Engineer: The target is a polymerase nucleotidyl transferase domain-containing protein.

Target sequence: MATSNPSRVKIKIPKKELIALCRRYQVQKLALFGSVLGNNFSADSDVDVLVSFLPNARIGLLTFSRLQRELAELFHRPVDLVPMDGLKPLIRDSVLADIEEIYAA

Starting nanobody sequence: QVQLVETGGGLVQAGGSLRLSCAASGNISSIDAMGWFRQAPGKQRELVAAIVNDGRTEYADSVKGRFTISRDNTKGSVYLQMNSLKPEDTAVYYCAAYQKMGRVYYVSYWGRGTQVTVSS

The two are predicted to dock like this:
Amino acid sequence: MATSNPSRVKIKIPKKELIALCRRYQVQKLALFGSVLGNNFSADSDVDVLVSFLPNARIGLLTFSRLQRELAELFHRPVDLVPMDGLKPLIRDSVLADIEEIYAA
Amino acid sequence: QVQLVETGGGLVQAGGSLRLSCAASGNISSIDAMGWFRQAPGKQRELVAAIVNDGRTEYADSVKGRFTISRDNTKGSVYLQMNSLKPEDTAVYYCAAYQKMGRVYYVSYWGRGTQVTVSS
């Protein structure tokens, strides 16, 4: 029996609402990483989320914090939102080695 | 490390004004923007105003026309002039310092916060 969510994702993903949110913020990709994919995820854990924006997206100082807040409301827990575009080369490969993509434009 | 210290909070009647100040110390050359967030009881922290090192500013819609952010780059200080205050502006106000990664600004440092209370 198949589930609607990947088995290792420890939170419920409301797909319709997520798609609408990502379109509104001109998101290119959204992915989960960190403890939400592993065995150490608890009721108090933040959800670690990677984001990339479409090439022509307008990204102001308010954009990032609003998206983070709205994702936290959608997932009903705090979100630690991290831009893929800003990953330092030293850590980029290790972060990207174990992600679960939840949205792609 | 950067430390941020806010001053200027207090109690004021609706329609009044306050000026918040935030002094940054430490490795301030690593900071790409500064701003003010606020958190009212029972609500999530929200951005109020921010200023980039080049002088560009952004404001929340709820404060446009009433609040003005400014910065003294030589002193590493940021200020928030708050005019025409309303009871809904009541919150703890936090100074924030951003670092830029790619096209995106992150808040890397937070101050302790200063209480602003606007009485009706």
């Amino acid at each position: 029996m198949a589930t609607s969510n990947p088995s290792r994702v420890k939170i419920k993903i409301p797909k319709k609402e997520l798609i609408a949110l990502c379109r509104r913020y001109q998101v290119q990709k959204l992915a989960l990483f960190g403890s939400v994919l592993g065995n150490n995820f608890s009721a108090d854990s933040d959800v670690d989320v990677l984001v990339s924006f479409l090439p022509n997206a307008r990204i102001g100082l308010l954009t990032f914090s609003r998206l983070q807040r709205e994702l936290a409301e959608l997932f009903h827990r705090p979100v630690d939102l991290v831009p893929m575009d800003g990953l330092k080369p030293l850590i980029r490969d290790s972060v990207l080695a174990d992600i679960e993509e939840i949205y792609a434009a | 490390q950067v430390q941020l210290v806010e001053t200027g909070g207090g109690l004021v009647q609706a329609g009044g004004s306050l000026r918040l100040s935030c002094a940054a110390s430490g490795n301030i050359s690593s900071i790409d923007a500064m701003g003010w967030f606020r958190q009212a009881p029972g609500k999530q922290r929200e951005l109020v105003a921010a200023i980039v090192n080049d002088g560009r500013t952004e404001y929340a819609d709820s404060v446009k026309g009433r609040f003005t952010i400014s910065r003294d780059n030589t002193k590493g200080s940021v200020y928030l002039q708050m005019n025409s205050l309303k009871p809904e502006d009541t919150a703890v106000y936090y100074c924030a310092a951003y670092q830029k990664m790619g096209r995106v600004y992150y808040v890397s440092y937070w101050g302790r916060g200063t209480q602003v209370t606007v009485s009706s």

Analyst: All structures and binding effects here are computed rather than measured.

Engineer: Binder Glu58 lies against target Gly60, Leu61 and Leu62, hydrogen-bonding to the leucines' backbone, while binder Met101 touches target Gly86. Does mutating glutamate 58 to serine and methionine 101 to leucine sacrifice binding strength?

Analyst: Yes, predicted strength falls. No reliable bound structure emerges. Serine may be too short to reach that backbone, but either mutation could be responsible.

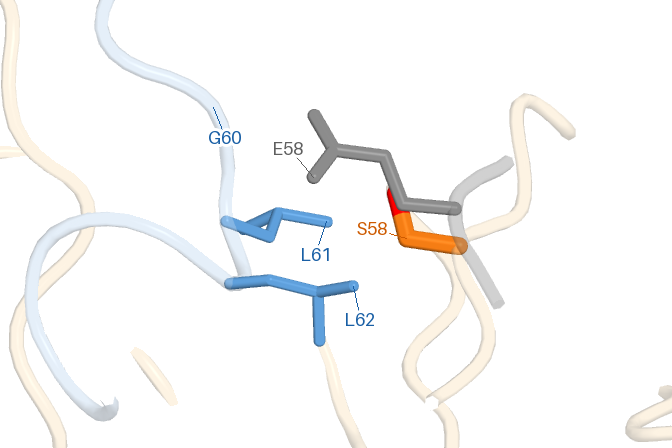
Glutamate 58 to serine, with the old side chain gray, the new one orange, and target Gly60, Leu61 and Leu62 blue. Here and below, any dashes link polar atoms that lie close in one sampled model; the discussion ignores those that don't recur across predictions.

Engineer: Binder Ala33 grazes target Leu61, and binder Val104 nestles among target Phe53, Ile59, Phe64 and Pro83. What do alanine 33 to methionine and valine 104 to tyrosine do to affinity?

Analyst: They reduce predicted affinity. The candidate's placement is uncertain, though either larger side chain might crowd the interface.

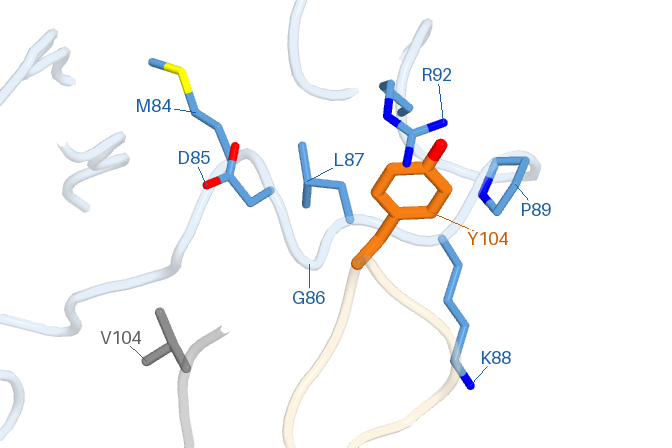
Valine 104 to tyrosine, overlaid on the parent's pose, near target Met84 through Pro89 and Arg92.

Engineer: In the binder's CDR3 loop, Tyr98 rests on target Leu61. Should I expect tyrosine 98 to asparagine to boost binding?

Analyst: No, expect a decline. The new contacts are unresolved, but a small polar residue probably covers leucine less well than a ring does.

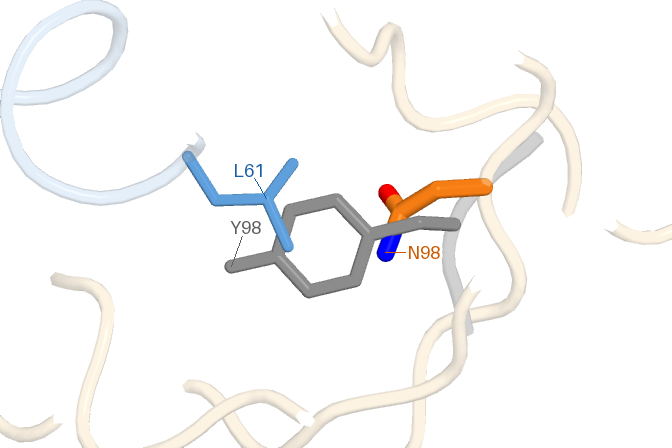
Tyrosine 98 to asparagine, beside target Leu61.

Engineer: Binder Glu58 holds the target backbone, and binder Tyr106 meets target Phe64 and Pro83. Explain briefly how glutamate 58 to methionine with tyrosine 106 to leucine changes binding.

Analyst: The pair erodes predicted binding and leaves no dependable pose. Both mutations remove hydrogen-bonding groups, which may matter, but their effects cannot be separated here.

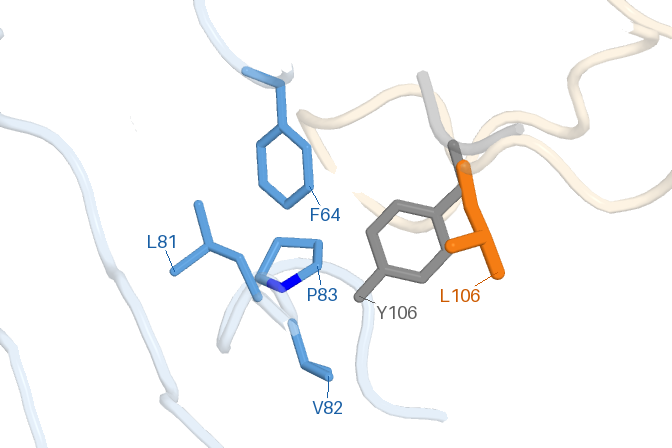
Tyrosine 106 to leucine, overlaid on the parent's pose, near target Phe64, Leu81, Val82 and Pro83.

Engineer: Val52, in the binder's CDR2, contacts target Leu61. Would valine 52 to threonine be worth keeping?

Analyst: Not especially; computed binding barely changes, so the parent stays. Threonine still touches Leu61, probably because it shares valine's branched shape, although binder Tyr98 loses its contact there.

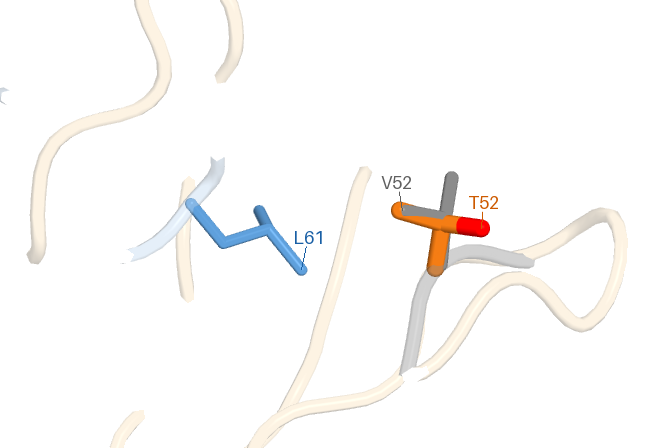
Valine 52 to threonine, beside target Leu61.

Engineer: Given binder Glu58's bonds to the backbone of target Leu61 and Leu62, how does a glutamate 58 to tyrosine candidate compare with the parent?

Analyst: It is predicted to bind more weakly, with no trustworthy placement. Like serine and methionine, tyrosine lacks the carboxylate, which seems well suited to accepting hydrogen bonds from backbone amides.

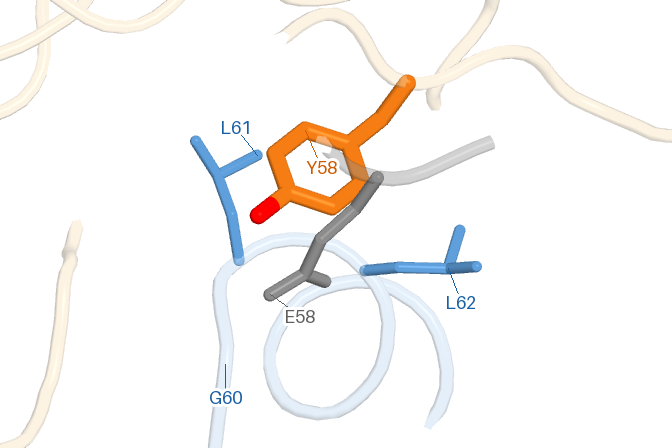
Glutamate 58 to tyrosine, beside target Gly60, Leu61 and Leu62.

Engineer: Binder Tyr105, in CDR3, leans on target Leu61. Does tyrosine 105 to glycine cost binding strength?

Analyst: Yes, modelled strength drops. The bound arrangement is unclear, but glycine removes the ring covering that leucine and may loosen the loop.

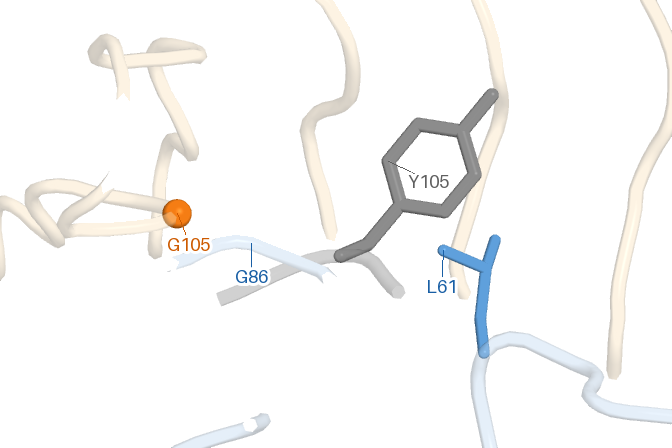
Tyrosine 105 to glycine, overlaid on the parent's pose, near target Leu61 and Gly86.

Engineer: In CDR2, binder Ala50 sits against target Leu61, which binder Ile51 only brushes. What happens to affinity with alanine 50 to isoleucine and isoleucine 51 to methionine?

Analyst: Predicted affinity goes down, and no convincing complex appears. Position 50 may lack room for isoleucine, though the neighboring mutation could also contribute.

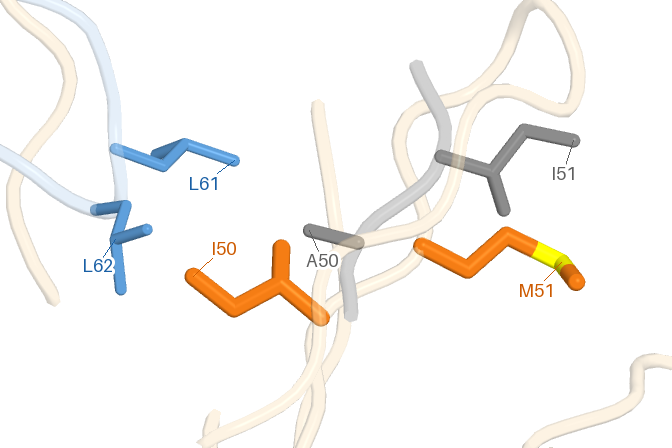
Alanine 50 to isoleucine and isoleucine 51 to methionine, near target Leu61 and Leu62.

Engineer: Binder Ala50 contacts target Leu61, and binder Gly102 skims target Asp85. Is alanine 50 to isoleucine with glycine 102 to valine likely to boost binding?

Analyst: No, a decline is predicted, with the pose unsettled. Isoleucine 50 is again a suspect, but valine could also strain a CDR3 turn that needs glycine's flexibility.

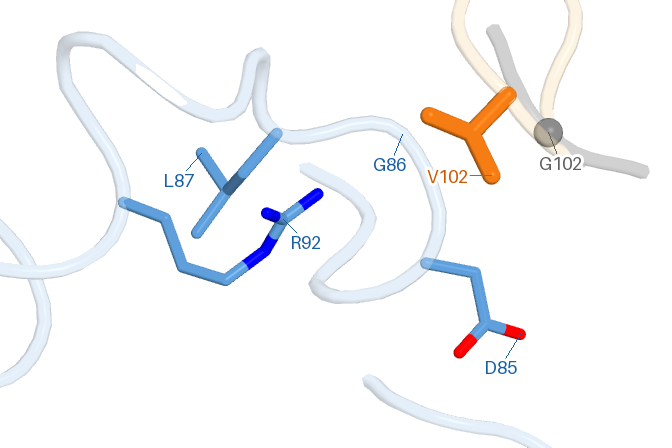
Glycine 102 to valine, overlaid on the parent's pose, near target Asp85, Gly86, Leu87 and Arg92.

Engineer: Binder Tyr98 touches target Leu61. How does tyrosine 98 to phenylalanine change binding?

Analyst: It greatly boosts predicted binding, and this candidate becomes the parent. Phe98 keeps the Leu61 contact. Binder Met101 now reaches target Pro83 and binder Tyr106 hydrogen-bonds to target Asp80, while binder Arg103 leaves target Ile59. Together with the asparagine result, this suggests that the site favors a nonpolar ring, perhaps because burying a hydroxyl beside leucine is costly.

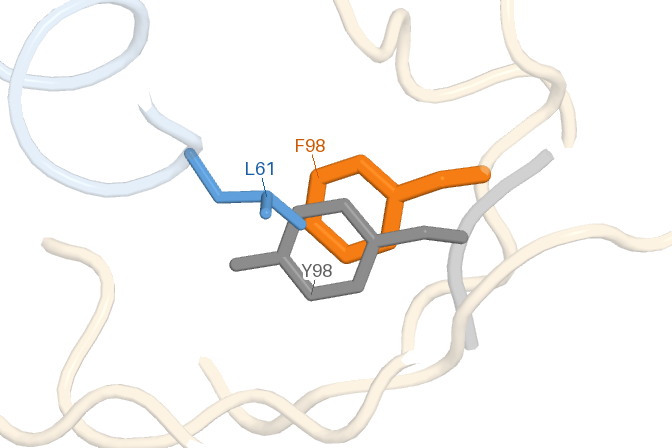
Tyrosine 98 to phenylalanine, beside target Leu61.

Engineer: Target Leu61 has light contact with binder Ala33 and fuller contact with binder Tyr105. Would alanine 33 to aspartate plus tyrosine 105 to histidine be worth adopting?

Analyst: No, predicted binding declines sharply. The contacts cannot be assigned, but both mutations add polarity near a hydrophobic side chain, a plausible mismatch.

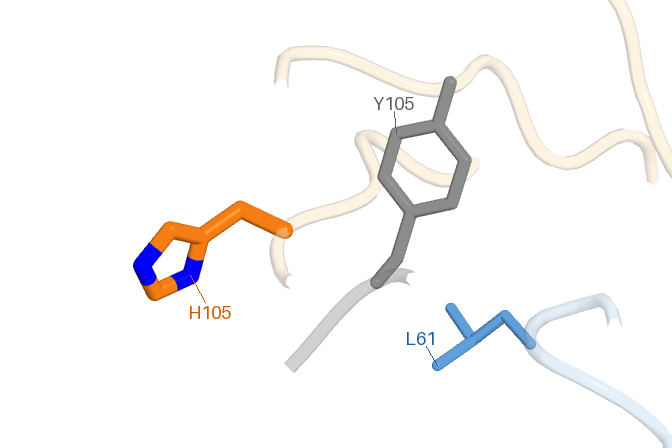
Tyrosine 105 to histidine, beside target Leu61.

Engineer: Binder Tyr59 hardly reaches target Leu62, while binder Tyr105 covers target Leu61. Describe how a candidate with tyrosine 59 to phenylalanine and tyrosine 105 to glycine binds.

Analyst: Far more weakly than the parent, by prediction, and without a clear pose. Glycine 105 alone hurts the starting design, so it probably contributes; the effect of Phe59 is unknown.

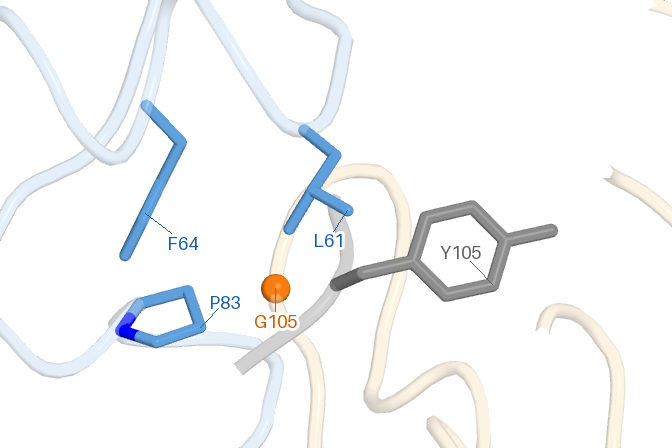
Tyrosine 105 to glycine, near target Leu61, Phe64 and Pro83.

Engineer: Binder Tyr106 now bonds to target Asp80 and lies along target Leu81, Val82 and Pro83. Does tyrosine 106 to glutamate sacrifice strength?

Analyst: Yes, the predicted loss is large. Glutamate touches target Phe64 and Pro83 but loses the bond to Asp80, whose like charge may repel it. Binder Leu47 and Phe98 also come off target Leu61, and binder Met101 off target Pro83.

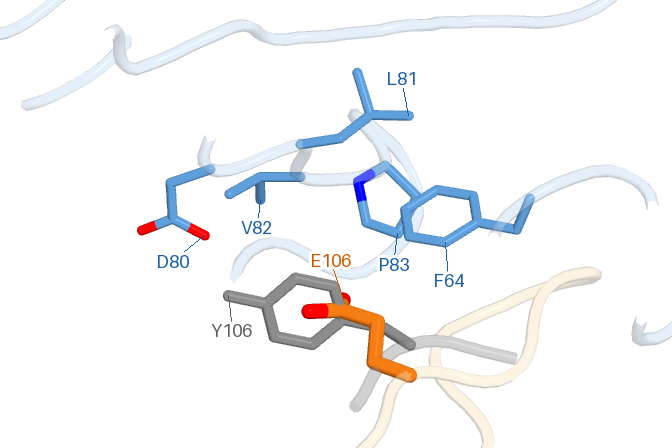
Tyrosine 106 to glutamate, near target Phe64 and Asp80 through Pro83.

Engineer: Binder Met101, in CDR3, spans target Pro83 and Gly86. What does methionine 101 to asparagine do to affinity?

Analyst: It reduces computed affinity severely, leaving the placement in doubt. Methionine's long, flexible, nonpolar chain may offer a reach that neither asparagine nor the earlier leucine matches.

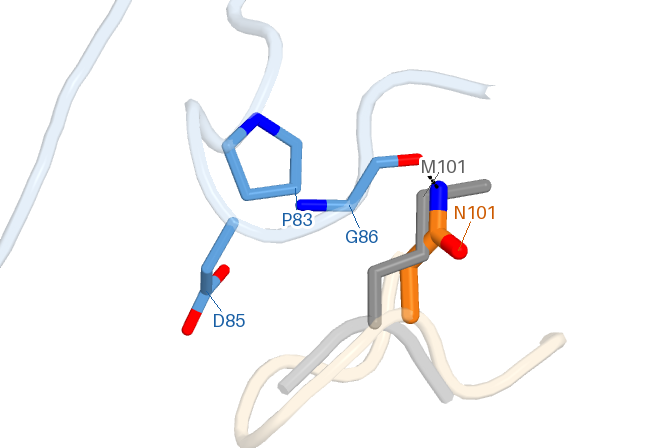
Methionine 101 to asparagine, near target Pro83, Asp85 and Gly86.

Engineer: Binder Lys100, also in CDR3, has no lasting contact with the target. Should I expect a boost from lysine 100 to leucine?

Analyst: Yes, a boost is predicted, and Leu100 joins Phe98 in the parent. Leucine makes no persistent contact either, so the contacts do not explain the gain.

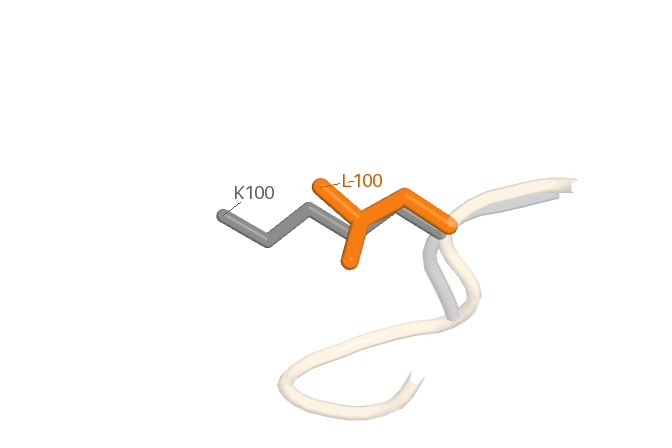
Lysine 100 to leucine, with no target residue close enough to draw.

Engineer: Binder Tyr106 still bonds to target Asp80 and lines target Leu81 through Pro83. Explain how tyrosine 106 to leucine alone changes binding.

Analyst: It erodes predicted binding heavily. Leucine meets target Phe64 and Pro83 but cannot bond to Asp80. Binder Glu46 gains a salt bridge to target Arg69, while binder Met101 loses target Gly86. Since glutamate also fares badly, this site probably needs tyrosine's combination of ring and hydroxyl.

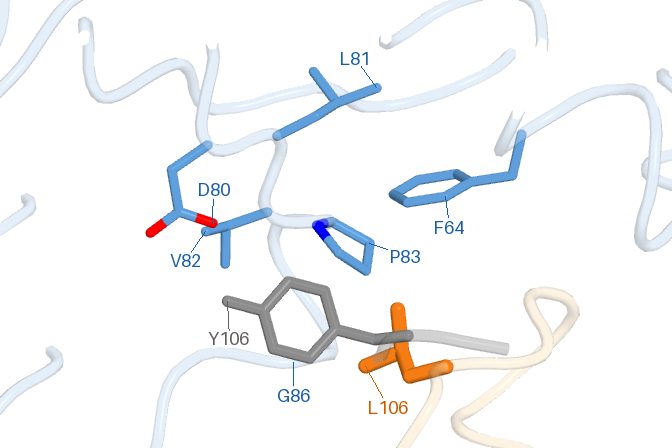
Tyrosine 106 to leucine, near target Phe64, Asp80 through Pro83, and Gly86.

Engineer: Binder Ala33, in CDR1, just brushes target Leu61. Would alanine 33 to glycine be worth keeping?

Analyst: No, modelled binding declines. Glycine has no stable target contact, although binder Tyr106 gains packing against target Asp80. Alanine's methyl may fill a small space or steady the loop without methionine's bulk or aspartate's charge.

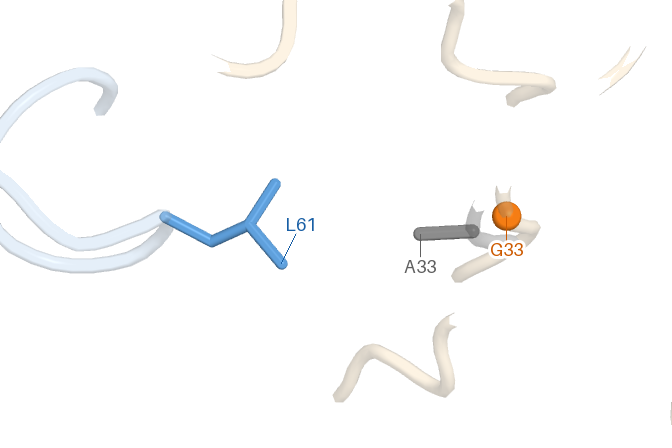
Alanine 33 to glycine, beside target Leu61.

Engineer: Binder Val107 and Ser108, in CDR3, do not consistently touch the target. How does a candidate with valine 107 to proline and serine 108 to threonine compare with the parent?

Analyst: It is predicted to bind more tightly, so both mutations stay. Neither new residue holds the target, so contacts offer no explanation. Proline might stiffen the loop, but the gain belongs to the pair.

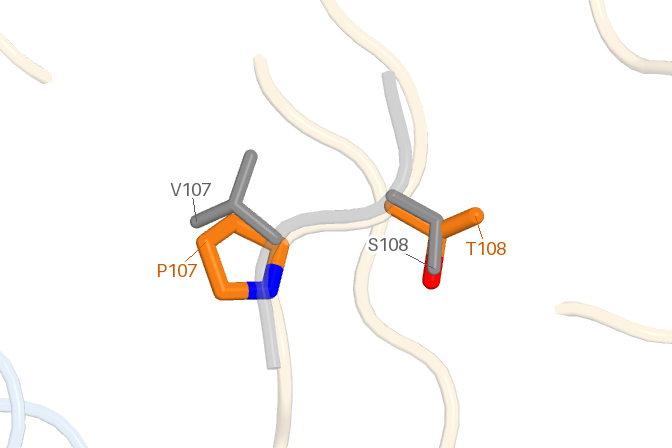
Valine 107 to proline and serine 108 to threonine, with no target residue close enough to draw.

Engineer: Which design is best overall?

Analyst: The one combining tyrosine 98 to phenylalanine, lysine 100 to leucine, valine 107 to proline and serine 108 to threonine. Its predicted binding is far better than the starting design's, and its interface is modelled with confidence.

Final sequence: QVQLVETGGGLVQAGGSLRLSCAASGNISSIDAMGWFRQAPGKQRELVAAIVNDGRTEYADSVKGRFTISRDNTKGSVYLQMNSLKPEDTAVYYCAAFQLMGRVYYPTYWGRGTQVTVSS

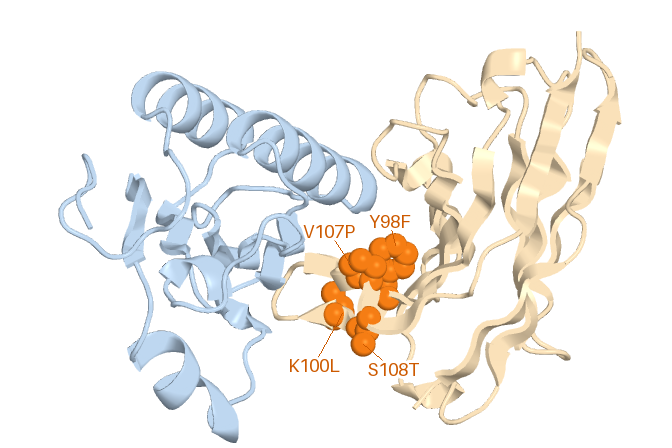
The whole final complex, with the target pale blue, the binder pale orange and the mutated side chains as orange spheres.

Engineer: What does this target want from a binder?

Analyst: The predictions favor a hydrophobic enclosure around target Leu61, made of binder Leu47, a small Ala50 and the rings of Phe98 and Tyr105, with binder Glu58's carboxylate holding the adjacent target backbone.

Around target Pro83, they favor the binder's long Met101, compact Val104 and aromatic Tyr106, which also bonds to target Asp80. Binder Arg103 bonds to the backbone of target Phe53, Leu54, Pro55 and Ala57, and binder Gln44 and Glu46 meet target Arg69, though these binder positions and Leu47 are untested. Away from the contacts, binder Leu100 and the Pro107–Thr108 pair are favored.

The predictions argue against adding polar side chains to the enclosure, stripping binder positions 33 or 105 to glycine, and replacing binder Glu58, Met101 or Tyr106. Extra bulk at binder positions 33, 50, 102 and 104 also looks risky, though that evidence comes only from paired mutations.